Variants of a minibinder against RuvC

The target was the crossover junction endodeoxyribonuclease RuvC from Verrucomicrobiota.

Target sequence: MRVLAIDPAIRHTGYAVIEGNSREARALEYGTLSIPQSRSQSECLLLIHERIGELIASWQPDELAIEQIIYVQSHRTAITMGSARAAVVIAAAGCGLRIMEYPPTCVKLAVVGKGSAQKQQVAFMMRALLHLTETPPPDAADALAIAFTHLAATDPLRAHLFDKRKYI

Starting minibinder sequence: GEIELVANFAEPFFDPGRPQLFRDFLDFFREYLKRHPAFLASLRKGVLTEDDKVEIARVMFQFILSQ

Computed backbone of the complex, before any changes:
């Protein structure tokens, strides 16, 4: 299975394309879409939408995975995160790609074995499990972890850990 | 010893509210070391290399899958 995963953020969206199964996987491409402060929010949303379309065209993933928005510091942050997420969702839906949404606790449990894992722990596990030469940057690591969770969810023996996931 | 090095590195990855899970991991790791004498020899150097840490992380994942 080939998975595109996105960790939406207005100016530093993490993305990852991985391929494998519930036991082993390889990263095909990952990184951060970094957008300078000189760009307006509407320009950021357009660039996110375009980048997702490019990744889908290049890799032809089977499905897209994203994480639920659960913890926000402010109403403004929630609106901005939701806007960036919408740009991703619209791009993927426009390509006919199915989108699975995971709670953050599912992602951390799948990768580290606890729902309260720290970002550095998640990034290190992604380096180890995907055989990367270096620990990935935080936004890319989060996207890799979401993608790996989607592969992990294909294991019927662990299906109960992903009961709160849903297609959107 | 060798298991103490592993325990010190791995413990932050485990939920402190589930101490039995961490003890079960250490038992799982002891069985792993019996089957991997080259890795045991590496741990006997008394310092974890980056490759040692990566291997411990992979064993943690094998343990997660076994639960």
């Amino acid at each position: 299975m080939r998975v595109l995963a996105i960790d939406p953020a207005i100016r530093h969206t993490g993305y990852a394309v991985i391929e494998g199964n519930s036991r082993e996987a390889r990263a095909l491409e990952y990184g951060t879409l970094s957008i300078p402060q000189s760009r307006s929010q509407s320009e950021c949303l357009l660039l996110i939408h375009e980048r997702i379309g490019e990744l889908i065209a290049s890799w032809q993933p089977d499905e897209l995975a994203i994480e639920q928005i659960i913890y926000v510091q402010s109403h403004r942050t929630a609106i901005t995160m939701g806007s960036a997420r919408a740009a991703v969702v619209i791009a993927a839906a426009g390509c006919g790609l199915r989108i699975m949404e995971y709670p953050p606790t599912c992602v951390k449990l799948a990768v580290v074995g606890k729902g309260s894992a720290q970002k550095q722990q998640v990034a290190f596990m992604m380096r180890a499990l995907l055989h990367l030469t270096e620990t990935p940057p935080p936004d890319a690591a989060d996207a890799l972890a979401i993608a790996f969770t989607h592969l992990a969810a294909t294991d019927p023996l662990r299906a109960h850990l992903f009961d709160k996931r849903k297609y959107i | 010893g060798e298991i103490e090095l592993v325990a010190n590195f791995a413990e932050p990855f485990f939920d402190p509210g589930r101490p039995q899970l961490f003890r079960d991991f250490l038992d799982f790791f002891r069985e792993y070391l019996k089957r991997h004498p080259a890795f045991l020899a590496s741990l006997r150097k008394g310092v974890l290399t980056e490759d040692d840490k990566v291997e411990i992380a992979r064993v943690m994942f094998q343990f997660i899958l076994s639960q």

All structures, and whether each change strengthened, weakened or maintained binding, were computed rather than measured.

The first variant combined P12A in the binder's helix 1 with F61Y in helix 4, and its predicted affinity was higher. A12 kept proline's backbone hydrogen bonds to target K114 and Q121. Y61 still lay against target L129 and F148 and added a hydrogen bond to R158. Its hydroxyl may suit the polar edge of this hydrophobic patch, although neither change was tested alone. Both were carried forward in the current lead.

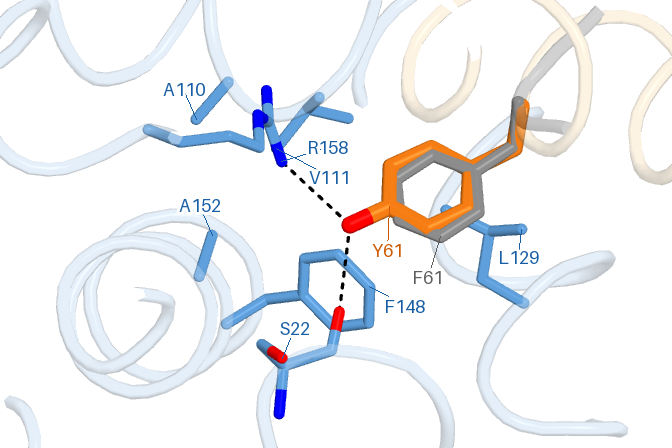
F61Y near target L129, F148 and R158, with the old side chain in gray, the new one in orange and target residues in blue. In every panel, a dashed line is a polar contact in that particular model; some don't hold up in repeat predictions, and the text doesn't count them.

F13E, in helix 1, was expected to reduce affinity greatly. Phenylalanine had rested on target Q121, F124 and M125, whereas glutamate hydrogen-bonded to the target backbone from A117 to Q120 in a shifted pose. These polar contacts apparently could not replace the aromatic packing.

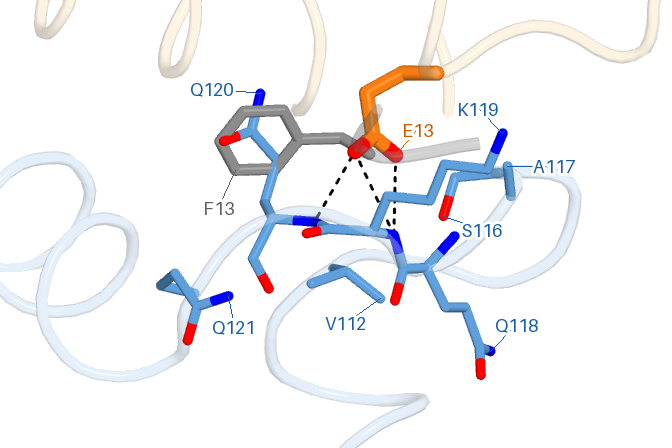
F13E beside target A117, Q118, K119, Q120 and Q121.

Pairing A12T with F13Q ranked far worse than the current lead. The binder could not be placed reliably, leaving its new contacts unknown. Removing the ring that covered target F124 and M125 was a plausible cause, though threonine may have contributed.

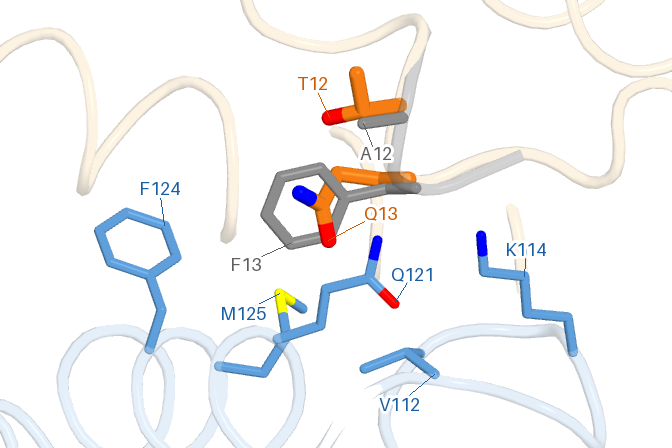
A12T and F13Q with target K114, Q121, F124 and M125.

For E50W, in helix 4, the predicted effect was strongly negative. A salt bridge to target R127 gave way to packing against F124 and R127. The binder shifted, losing the packing of R58 on target A128 and H131 and the bond from Y61 to target R158. Both the missing charge and the added bulk may have mattered.

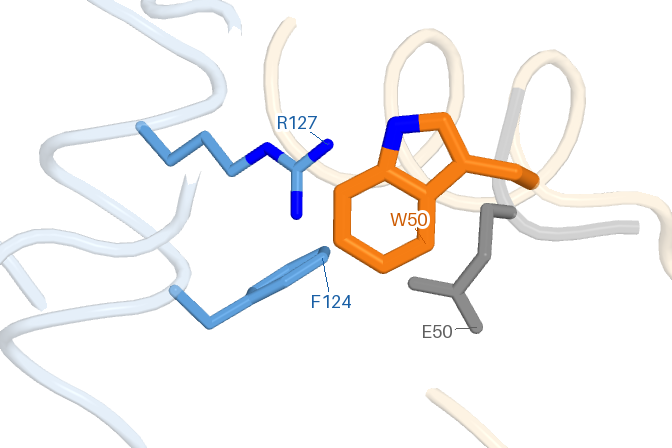
E50W next to target F124 and R127.

R58G and L65D, both in helix 4, together gave much lower predicted affinity. R58 had hydrogen-bonded to target H131 and the A128 backbone, while L65 had leaned on target R158. No dependable pose emerged, perhaps because these contacts were removed and both new residues favor helices less.

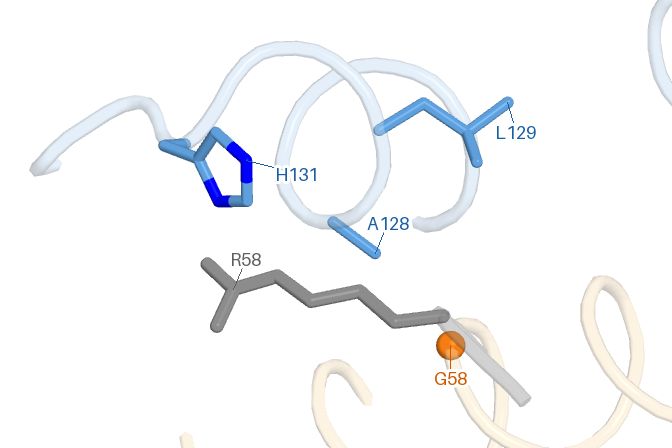
R58G with target A128, L129 and H131.

The combination of F13Y and the loop change D15L was predicted to be highly damaging. L15 packed against target K114, which aspartate had only grazed. Y13 retained target Q121 and M125 but lost F124, and binder I64 left target V112. A hydroxyl may fit poorly at position 13, but its effect was not isolated.

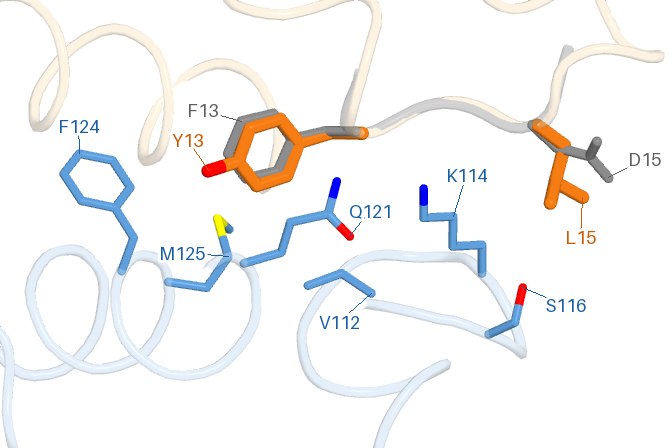
F13Y and D15L near target K114, Q121, F124 and M125.

A57G, in helix 4, ranked better and joined the current lead. Alanine had packed against target F124, while glycine only brushed F124, M125 and A128. The contacts did not explain the gain, though losing the methyl group may have eased a tight fit.

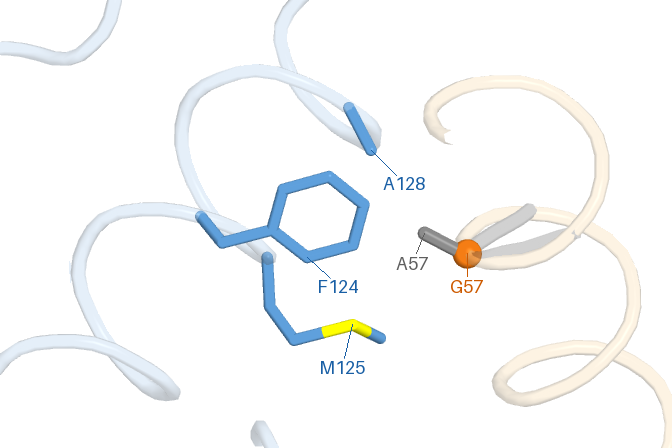
A57G opposite target F124, M125 and A128.

With A12W and G57Y, predicted affinity fell sharply. Large rings replaced small residues lying close to the target, A12 by K114 and Q121 and G57 by F124, M125 and A128. The binding mode became uncertain, possibly through crowding at either site.

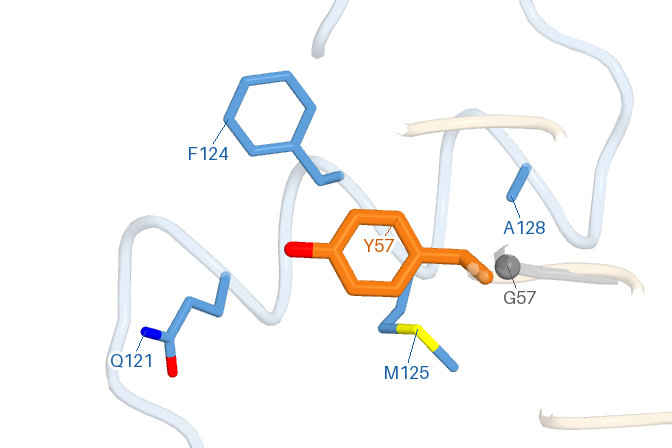
G57Y with target Q121, F124, M125 and A128.

The helix 4 changes V54W and I64S were jointly expected to reduce affinity substantially. W54 added target F124 to valine's contacts with R127 and A128, but S64 lost isoleucine's hold on target V112 and G113. The salt bridge from binder E50 to target R127 and the bond from binder R58 to target H131 also disappeared. These losses probably outweighed the extra packing.

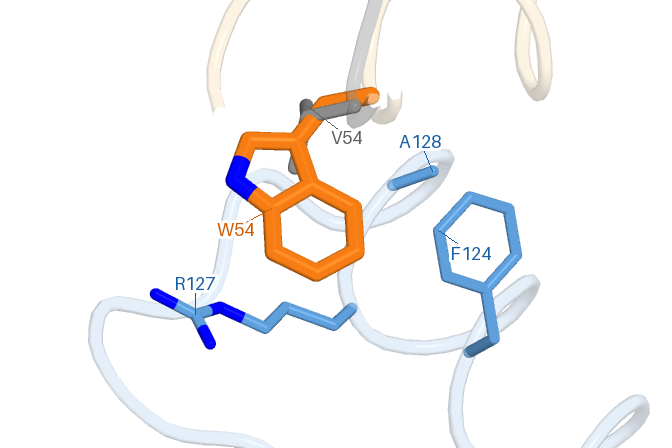
V54W beside target F124, R127 and A128.

A variant carrying E50K and R58V ranked far worse. Its placement was unresolved, but lysine would plausibly repel target R127, the former partner of E50. Valine also could not reproduce arginine's side-chain hydrogen bonds to target A128 and H131.

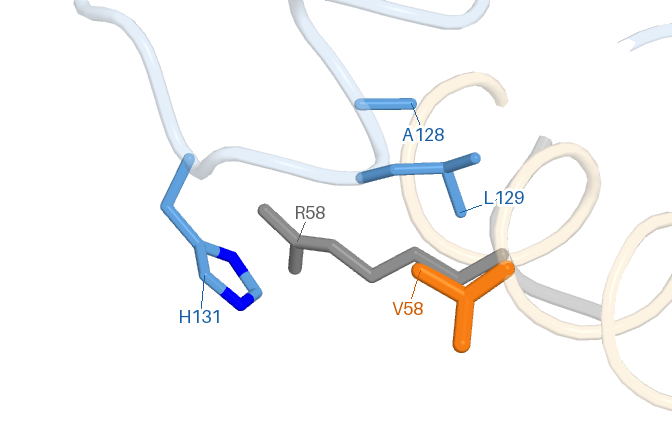
R58V near target A128, L129 and H131.

F14W, in the loop after helix 1, had a strongly negative predicted effect. F14 had made only glancing contact with target K114, and the variant yielded no trustworthy pose, so the contacts offered no explanation.

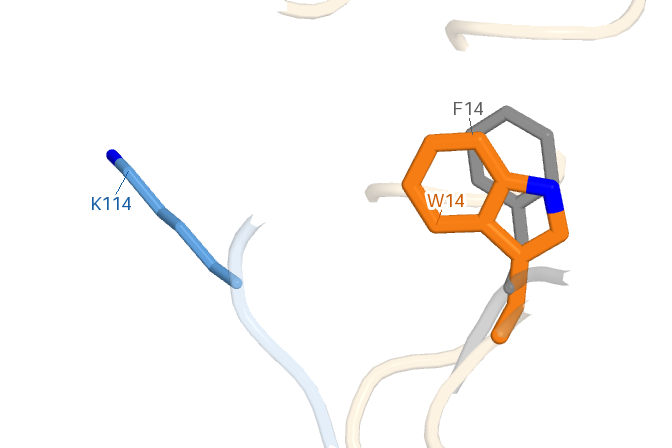
F14W with target K114.

Predicted affinity was much lower when F14D was combined with V54D. No reliable complex was obtained. Aspartate put a charge where V54 had packed on target R127 and A128. Alternatively, F14 may support the binder's own fold, which would also fit the F14W result.

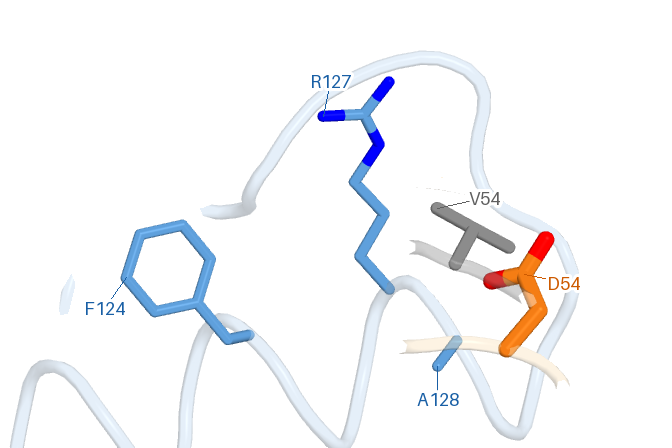
V54D alongside target F124, R127 and A128.

Together, F9L and A12G in helix 1 ranked worse. Leucine scarcely reached target F124, on which F9 had rested, while G12 preserved the backbone bonds to target K114 and Q121. Reduced packing or a more flexible helix could have been responsible.

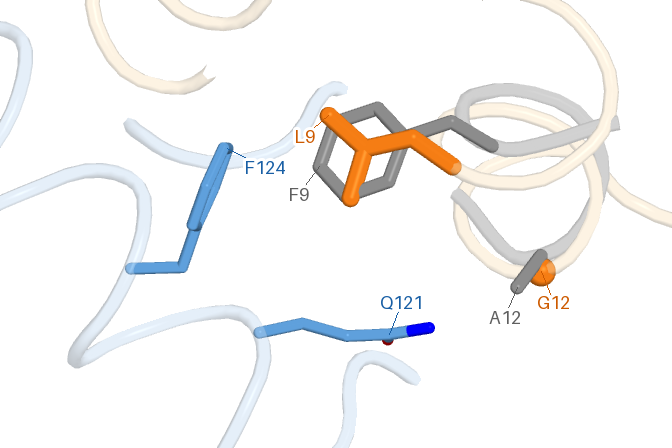
F9L and A12G near target Q121 and F124.

F13W was predicted to be severely damaging. Tryptophan kept target Q121 and F124 and gained a backbone hydrogen bond to K114, but no longer met M125, and binder I64 lost target V112. The site appeared to favor the particular shape of phenylalanine over aromatic character alone.

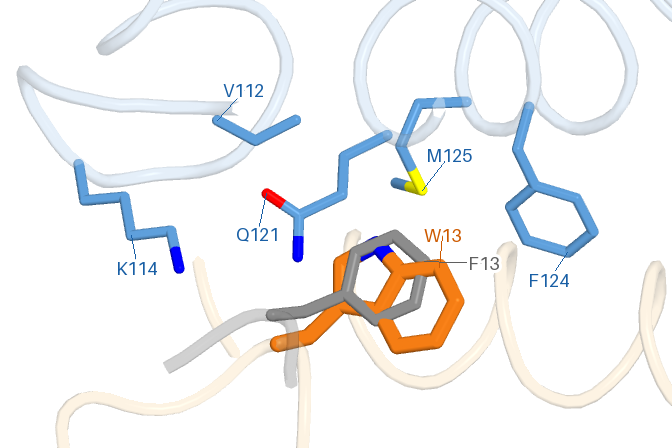
F13W among target V112, K114, Q121, F124 and M125.

Y61N lowered predicted affinity greatly. Tyrosine had hydrogen-bonded to target R158 and the S22 backbone. Asparagine bonded instead to the target backbone at A110 and V111 while still touching L129 and F148. A small amide probably covered this hydrophobic patch less well than a ring.

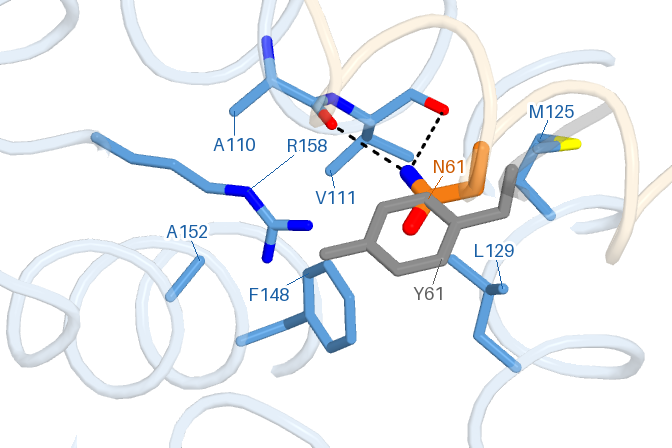
Y61N with target A110, V111, L129, F148 and R158.

Introducing V54L with I64R was expected to enhance affinity. L54 reached target F124 in addition to R127 and A128. R64 maintained the packing on target V112 and G113 and added hydrogen bonds to the V111 and V112 backbone, whose carbonyls are natural partners for arginine. Either gain may have offset the loss of the hydrogen bonds from binder R58 to target H131 and from binder Y61 to target R158. Both changes entered the current lead.

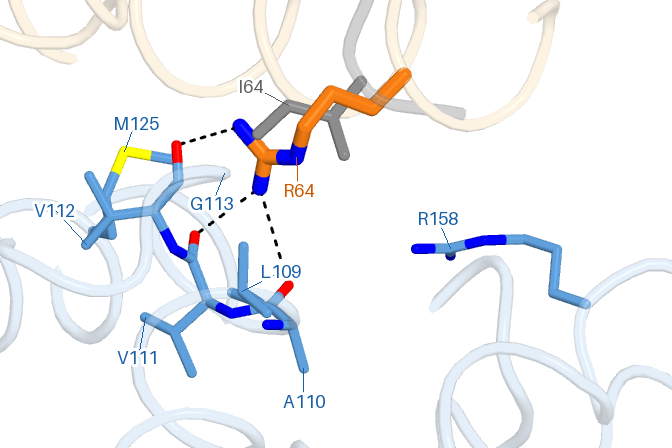
I64R beside target V111, V112 and G113.

For L54F with R64P, the predicted effect was strongly negative. The model gave no convincing placement. Proline could not supply arginine's bonds to target V111 and V112 and may have distorted helix 4, while phenylalanine may have crowded leucine's site by target F124, R127 and A128.

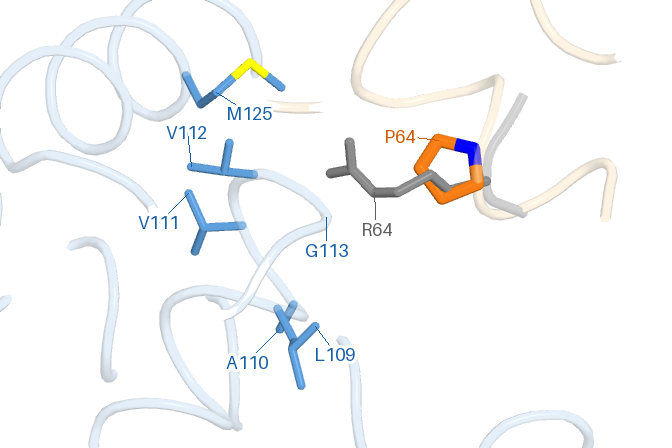
R64P, laid onto the earlier design's pose, near target V111, V112 and G113.

R58F combined with Y61N ranked far worse than the current lead. F58 merely skimmed target A128 and L129, giving up arginine's bond to the A128 backbone and its packing on H131. N61 retained target L129 but lost F148 and the bond to S22. Since Y61N alone had been very damaging in an earlier lead, the share due to R58F was unclear.

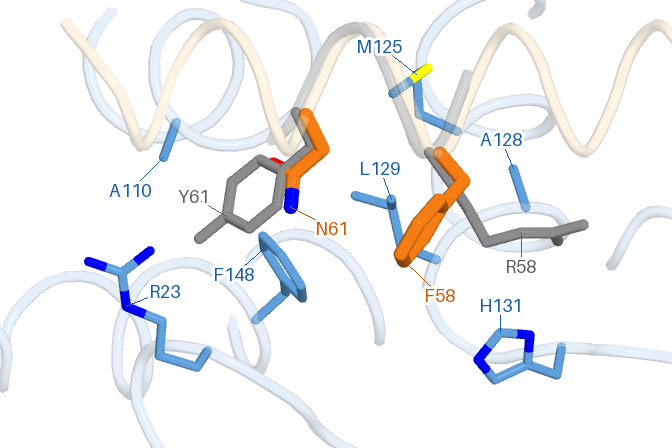
R58F and Y61N with target A128, L129, H131 and F148.

The best design overall carried P12A, V54L, A57G, F61Y and I64R. It ranked far better than the start, and its interface was predicted with confidence.

Final sequence: GEIELVANFAEAFFDPGRPQLFRDFLDFFREYLKRHPAFLASLRKGVLTEDDKLEIGRVMYQFRLSQ

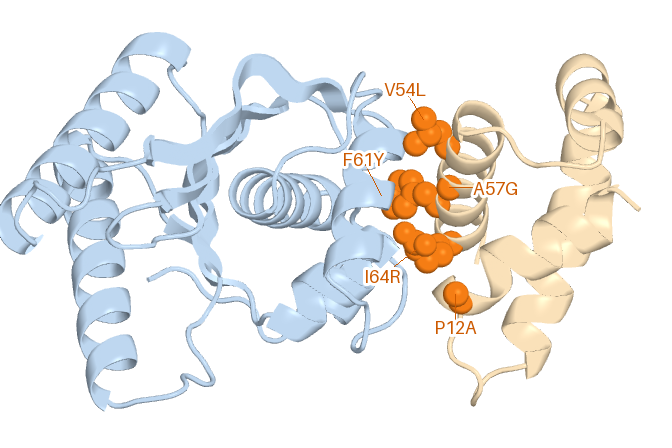
The final complex, with the target in pale blue, the binder in pale orange and side chains that differ from the start as orange spheres.

The predictions favored a binder that covered the target's hydrophobic surface with closely fitted side chains and hydrogen-bonded to the backbone around it. In helix 1, this meant F9 on target F124, F13 on target Q121, F124 and M125, and a small A12 whose backbone bonded to target K114 and Q121. In helix 4, the preferred packing residues were a medium-sized aliphatic L54 on target F124, R127 and A128 and an aromatic Y61 on target L129 and F148, with glycine at 57. Around them, an acidic E50 paired with target R127, and arginines at 58 and 64 bonded to the target backbone at A128 and at V111 and V112, respectively. Binder K53 added packing on target F124, as did L65 on target R23 and R158.

The predictions disfavored every tested replacement of binder F13 or F14, as well as tryptophan at 50 and asparagine at 61. On the less direct evidence of paired changes, they also argued against removing R58, placing large rings at 12, 54 or 57, reversing the charge at 50, and introducing aspartate at 54 or 65 or serine or proline at 64.